# Redesigning an antibody Fv against an EIIB-type phosphotransferase domain, one change at a time

The target is the phosphotransferase system EIIB component type 2/3 domain-containing protein from Erysipelotrichaceae.

Target sequence: MKKIILLCIHGMSAHLIAQKLQEALPETEIISMGIEQLAINDEISQILLAPQIRYCENELKNTYPNILIQVISMDNYASMDVMGIIEECKI

Starting antibody, VH and VL, each numbered straight along its chain: VH: QVQLVQSGAELKKPGASVKLSCKASGYTFEEYIMSWVKQATGQGLEWIGEILLRINFTYYNEKFKGRATLTADKSTSTAYMELRSLRSEDSAVYFCARSKSGIGLDIWGTGTTVTVSS VL: DIQMTQSPSSLSASVGDRVTITCKASDHVLIDLAWYQQKPGQAPRLLISGASILETGVPSRFSGSGTGKDYTLTISSLQPEDFATYYCQQSFDAPETFGGGTKVEIK

In silico complex, binder last:
């Protein structure tokens, strides 16, 4: 079972995106989580960064070098383009 | 009780620096994000930046780039903002405020008035 | 940067009136919008997160709605303690930005 974290910092938009991703990927567990609550375990295959925390990409890659970390583009995020996010982030 | 207690008023000359403190109590300091907000007299609110305590990372509004430094001391649950090369337009009340995902700035400090006069 | 245009800049109203304040973003903010109340000499107080979620302890006469670029704060029946300045704030993309404020005054 594939588990993916959608990591955010503010607001509720990441919850909306995570819900849409979960609907499109019924065999994958999609977990939205704030960066202040980040908890990593061995089951996590990928972290998607909401575009509003894209400035944290390098720091997070340094902290978690063994996890695939990818930023969702602002265009795909703002339009809630779930299939675009899946292609872009190679889910 | 959850509260943010800020340091007292500051009177500075142009070109000086100021370092403001914001002591948190009543909650787990590193489980929240700390932001700093400026309000000049009779003006609106302007975001200065934030410190992400979980990963010890800072991000700044470009308007304050190079002049503002956000730090924190987790052992004392205290956030700091240093503003360098002060100008008259830096005269304002400065607030610290916490947030986390899904919730806006839910607790604000009392504010620190900084006055920059020649 | 995403700019928030708040209107009106001020309004006069009587106790019991229905008050509506709007906030328009220069780009999509996808419900990452908060509303604050500020009285003179005080820090702002969070009223609403996520465009529509009322914060604990905030009276139910306050409500928020909107999506995309257009957001509204409504006070269904204005009370004496509601005379204040109100601000919206987007947290969709840094730098986080506030609207210019709406001063609600007694008529």

Every structure and every outcome here was computed, not measured, so real binding could turn out differently.

## VH S101->T

The predicted binding call for S101->T against the target was no change, so the starting antibody remained the parent sequence. S101 sits in the third heavy-chain loop. Its side chain hydrogen-bonded to target E36 and to the backbone of G34, while its own backbone bonded to I9 and E36. T101 kept both links to E36 and packed against C8, I9, H10 and G34, but it swapped the G34 bond for one to the backbone of H10 and lost the backbone pairing with I9. Threonine is serine plus a methyl group, and the extra packing probably just offset the bonds that moved.

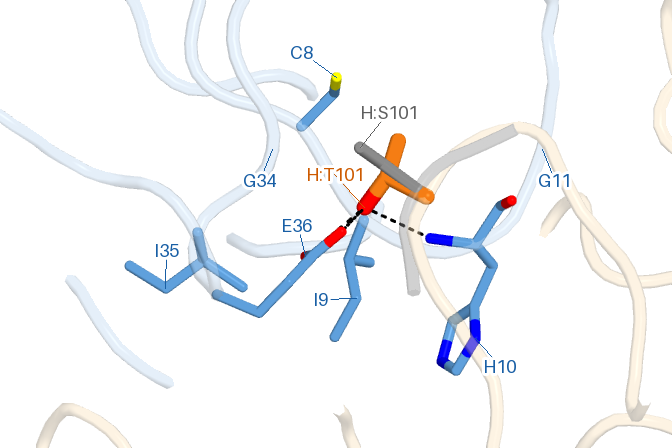
VH S101->T with target residues C8, I9, H10, G11, G34, I35 and E36; the old side chain is gray, the new one orange and the target blue. In every panel, a dashed line is a polar contact in that particular model; the description keeps to bonds found in a majority of the models.

## VL A94->I

The A94->I variant was predicted to bind the target about as tightly as the parent sequence, and it was not carried forward. A94, in the third light-chain loop, had no lasting contact with the target. I94 did find one, packing against the ring of target Y55. A larger hydrophobic side chain can gain from touching an aromatic ring, but this single contact seems to have been worth little.

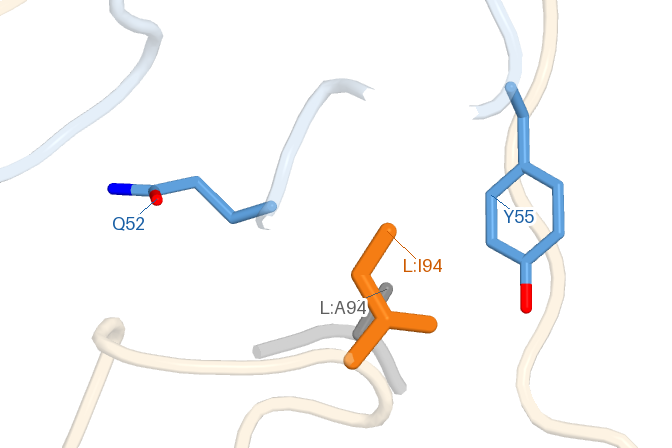
VL A94->I, drawn with target residues Q52 and Y55.

## VH I55->F

I55->F was predicted to make the antibody bind the target better, a plain gain, and F55 became part of the parent sequence. Residue 55 is in the second heavy-chain loop, where isoleucine packed on target I35 and C56. Phenylalanine kept only I35, so its own contacts don't account for the gain. The neighbors shifted too: VH F57 left Y55 and picked up I35 and L60, and the side chain of VH R54 gained a bond to the backbone of L38 while losing its packing on E36. S101 also lost its bond to the backbone of G34. One plausible reading is that a broad aromatic ring suits this hydrophobic patch, partly through its effect on F57.

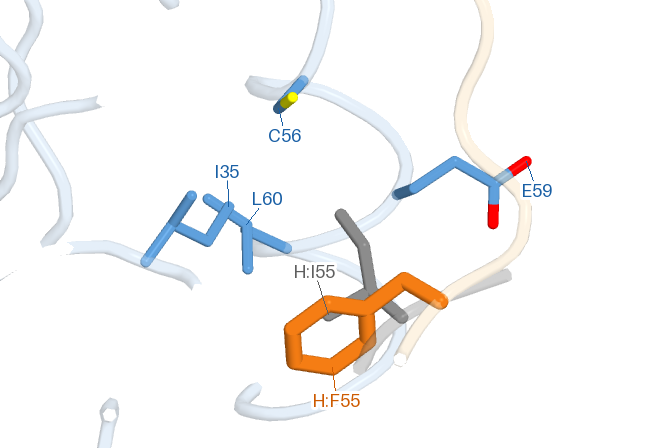
VH I55->F, drawn with target residues I35, C56, E59 and L60.

## VH S101->T, now alongside F55

The predicted call for S101->T was again no change, this time against the parent sequence with F55, which stayed as it was. By now S101 held E36 through both its backbone and its side chain. T101 kept both bonds, packed on I9 and G34, and added a side-chain bond to the backbone of H10. Across the interface, VL I53 lost its packing on M12. On paper threonine gained more than it gave up, yet the prediction didn't reward it, and the contacts don't say why.

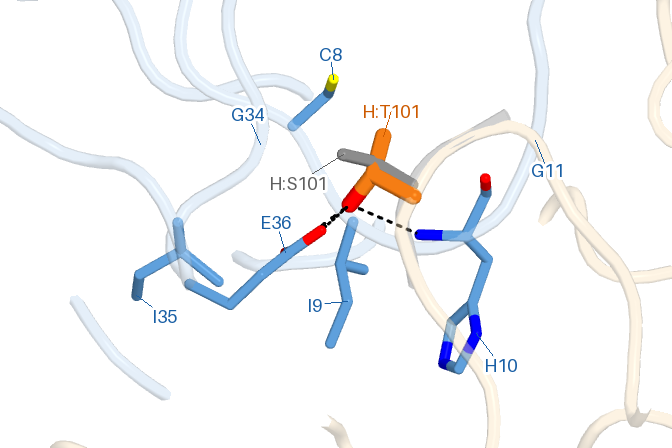
VH S101->T in the F55 background, drawn with target residues C8, I9, H10, G11, G34, I35 and E36.

## VL D32->Y

The D32->Y variant was predicted to bind the target far less tightly than the parent sequence, so aspartate stayed. D32, in the first light-chain loop, is a busy residue. Its side chain hydrogen-bonded to S13 and to the backbones of M12 and S13, and it packed on G11 and S13. The model could not place Y32 reliably, so there are no new contacts to interpret. What is certain is that tyrosine is much bulkier and lacks aspartate's negative charge, and either difference could have hurt.

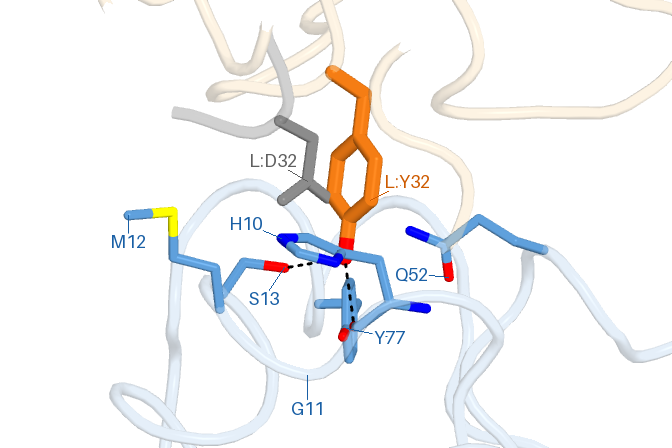
VL D32->Y, drawn with target residues H10, G11, M12, S13, Q52 and Y77.

## VH F57->L

F57->L was predicted to make the antibody bind the target no differently, and phenylalanine was kept. F57, in the second heavy-chain loop, packed on target I35, C56, E59 and L60. L57 held on to C56 and E59, gave up I35 and L60, and touched Y55 instead. Meanwhile F55 reached L60, and the backbone of VL F92 gained a bond to Q52. Both side chains are hydrophobic, which may be most of what this position needs.

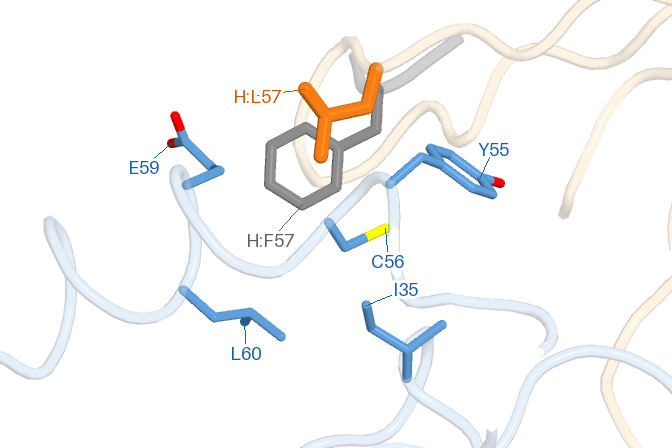
VH F57->L, drawn with target residues I35, Y55, C56, E59 and L60.

## VL D32->H

The predicted call for D32->H was a large loss, and aspartate stayed in the parent sequence. This time the new side chain was placed clearly. H32 still packed on G11 and S13, added H10, and kept its side-chain bond to S13. Missing were the bonds to the backbones of M12 and S13, and nearby VL I31 lost its contact with L16. Histidine, like tyrosine, lacks the acid group, so the common thread is probably aspartate's compact negative charge.

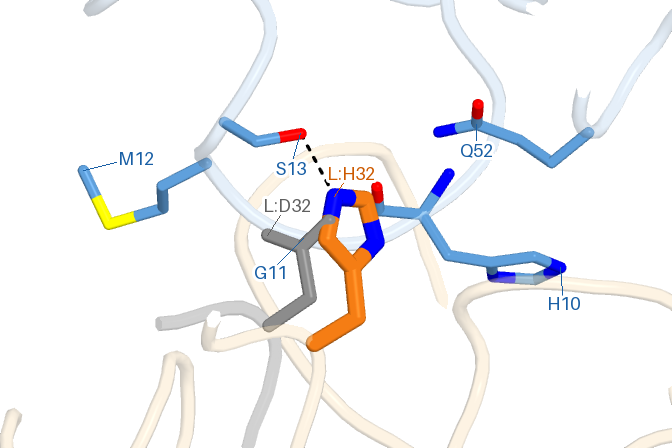
VL D32->H, drawn with target residues H10, G11, M12, S13 and Q52.

## VH G102->F

The G102->F variant was predicted to bind the target more tightly than the parent sequence, a plain gain, and F102 was carried forward beside F55. G102, in the third heavy-chain loop, made only slight contact with H10, G11 and M12. F102 packed on C8, G11, M12, H15 and M33. Next door, S101 packed on I9, paired backbone to backbone with G11, and gained a side-chain bond to the backbone of C8. Glycine has no side chain to offer, so the likely benefit is a large hydrophobic surface meeting a cysteine and two methionines.

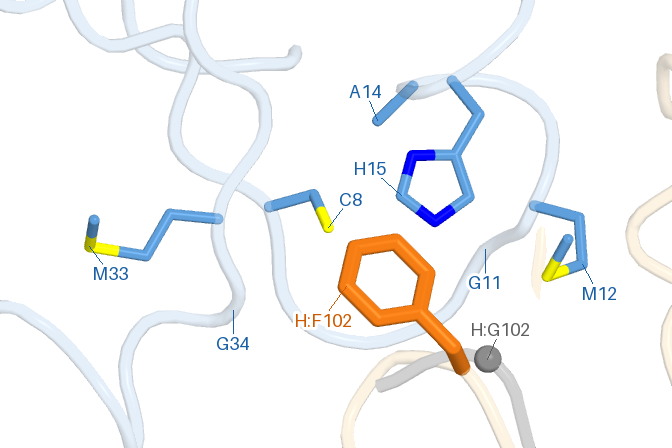
VH G102->F, drawn with target residues C8, G11, M12, A14, H15, M33 and G34.

## VL A94->I, now alongside F55 and F102

A94->I was predicted to make the antibody bind the target no differently in this background either, so alanine stayed. From no steady contact, residue 94 went to packing on both R54 and Y55 of the target, and VL F92 gained a contact with S13. That is more contact than in the earlier trial of this change, with the same result. Extra touching here doesn't seem to turn into predicted affinity.

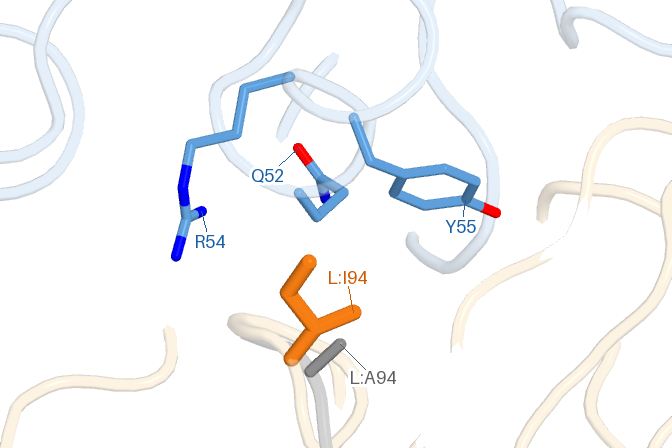
VL A94->I in the F55 and F102 background, drawn with target residues Q52, R54 and Y55.

## VH L52->I

The predicted call for L52->I was a gain, a plain one, and I52 joined the parent sequence. Residue 52 is in the second heavy-chain loop, where leucine packed on target I9 and I35. Isoleucine kept both and added Y55. The two side chains have the same atoms and are both hydrophobic, differing only in where they branch, so the improvement probably comes from a better fit in shape.

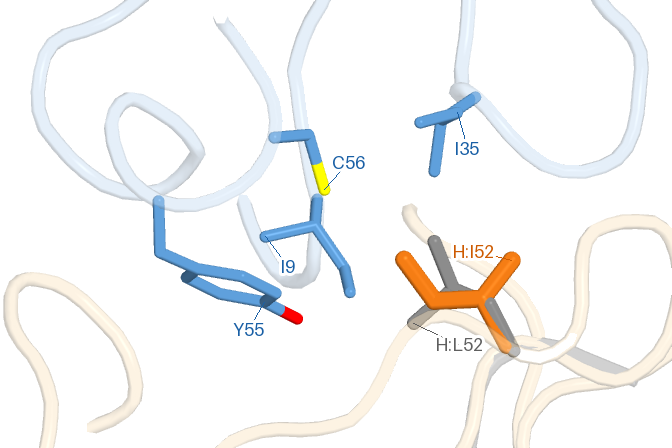
VH L52->I, drawn with target residues I9, I35, Y55 and C56.

## VH S101->Q

The S101->Q variant was predicted to bind the target less tightly than the parent sequence, a plain loss, and serine stayed. S101 had been packing on I9, pairing through its backbone with H10 and G11, and bonding to E36 through backbone and side chain alike. Q101 kept only the backbone bond to E36. It packed on C8, M33 and G34 and bonded to the backbone of G34, while F102 lost C8, G11 and M33. The longer glutamine likely took space that F102 had been using.

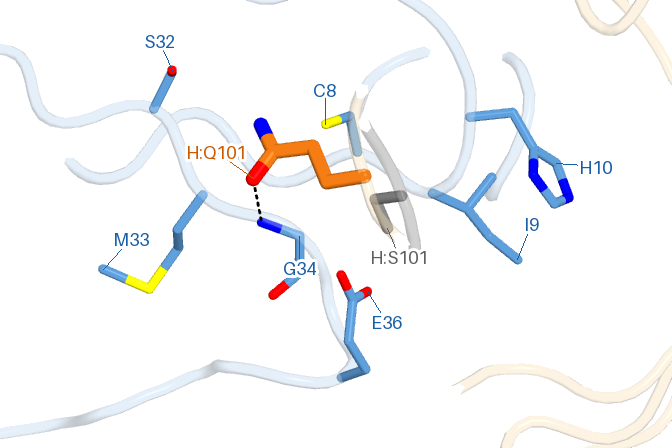
VH S101->Q, drawn with target residues C8, I9, H10, S32, M33, G34 and E36.

## VL D93->E

D93->E was predicted to make the antibody bind the target no differently, and aspartate was kept. D93, in the third light-chain loop, formed a salt bridge with target R54 and packed on M74. E93 kept M74 but lost the bridge, although it carries the same negative charge on a longer side chain. The bridge itself may therefore contribute little to predicted binding.

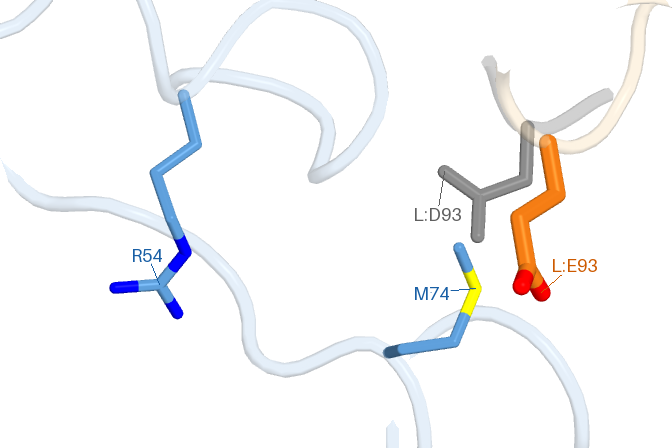
VL D93->E, drawn with target residues R54 and M74.

## VL L30->D

The predicted call for L30->D was a large loss, so leucine stayed. L30, in the first light-chain loop, packed on S13, A78 and M80, and D30 kept only M80. Farther off, S101 lost its backbone pairings with H10 and G11, and VL S91 lost its bond to the backbone of H10. A charged side chain is a poor substitute for leucine beside alanine and methionine, which is the likeliest reason.

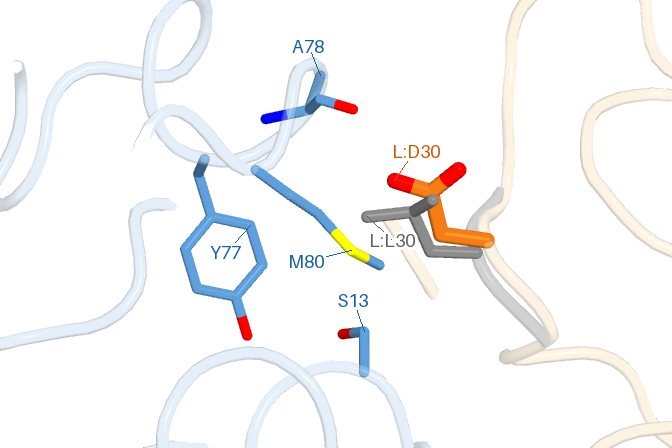
VL L30->D, drawn with target residues S13, Y77, A78 and M80.

## VH Y59->K

The Y59->K variant was predicted to bind the target about as tightly as the parent sequence, which kept its tyrosine. Y59, in the second heavy-chain loop, packed on target Y55, and so did K59. Around it, VH E50 lost its bond to Y55, I52 traded Y55 for E36, K100 let go of E36, and the backbone of E31 bonded to Q37. Keeping the Y55 contact may be why so much reshuffling came out even.

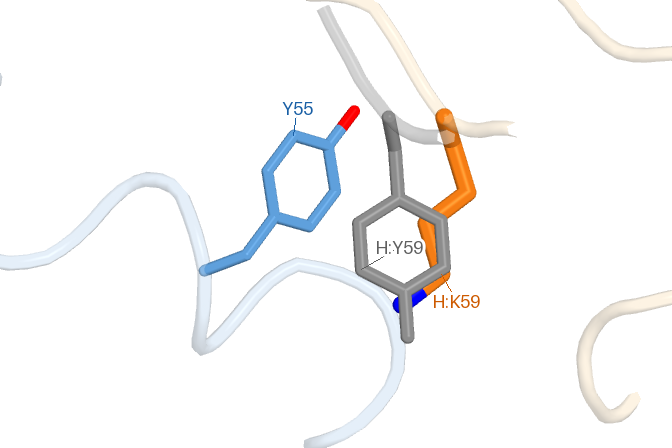
VH Y59->K, drawn with target residue Y55.

## VL E96->L

E96->L was predicted to make the antibody bind the target no differently, and glutamate stayed. E96, in the third light-chain loop, both hydrogen-bonded to and packed on target H10. L96 kept the packing without the bond, and VL L30 picked up Y77. Contact with H10 may matter more here than the hydrogen bond.

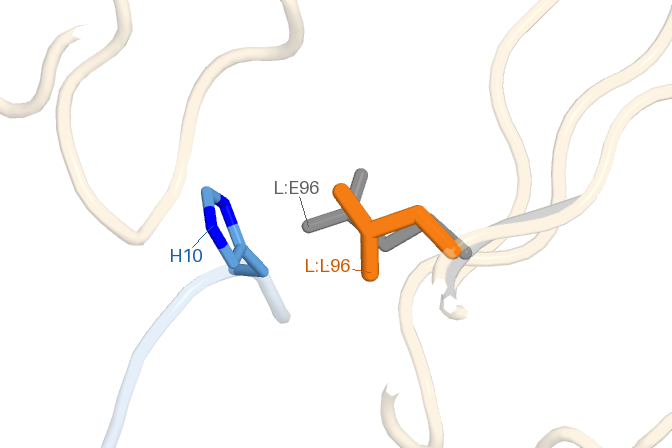
VL E96->L, drawn with target residue H10.

## The final design

The best design carries three changes from the start, all in VH: L52->I, I55->F and G102->F. It was predicted to bind far better than the starting antibody.

Final antibody, VH and VL: VH: QVQLVQSGAELKKPGASVKLSCKASGYTFEEYIMSWVKQATGQGLEWIGEIILRFNFTYYNEKFKGRATLTADKSTSTAYMELRSLRSEDSAVYFCARSKSFIGLDIWGTGTTVTVSS VL: DIQMTQSPSSLSASVGDRVTITCKASDHVLIDLAWYQQKPGQAPRLLISGASILETGVPSRFSGSGTGKDYTLTISSLQPEDFATYYCQQSFDAPETFGGGTKVEIK

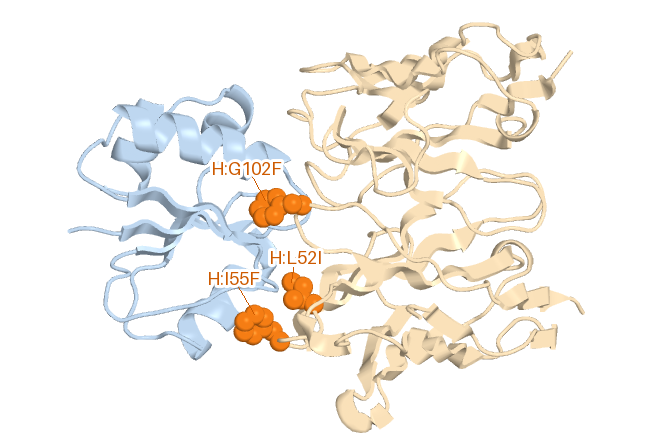
The whole final complex, with the target in pale blue, the binder in pale orange, and the side chains that differ from the start as orange spheres.

## What this target wants from a binder

The predictions favor a hydrophobic heavy-chain face. At VH 52, isoleucine was preferred to leucine over target I9 and I35. At VH 55, phenylalanine was preferred to isoleucine near I35, though its neighbors moved as well. At VH 102, phenylalanine was preferred to bare glycine among C8, M12 and M33. VH 57 accepted either phenylalanine or leucine.

Beside that face, VH 101 favors a small hydroxyl side chain. Serine and threonine scored alike, while the longer glutamine cost binding and disturbed F102.

On the light chain, keep aspartate at 32, where it bonds around M12 and S13; both replacements tried were predicted to be far worse. Keep VL 30 hydrophobic, and avoid an acid there.

Other positions look forgiving of the changes tried: lysine at VH 59, glutamate at VL 93, and leucine at VL 96. Isoleucine at VL 94 added contacts twice without a predicted benefit, a reminder that a new contact is not always a useful one.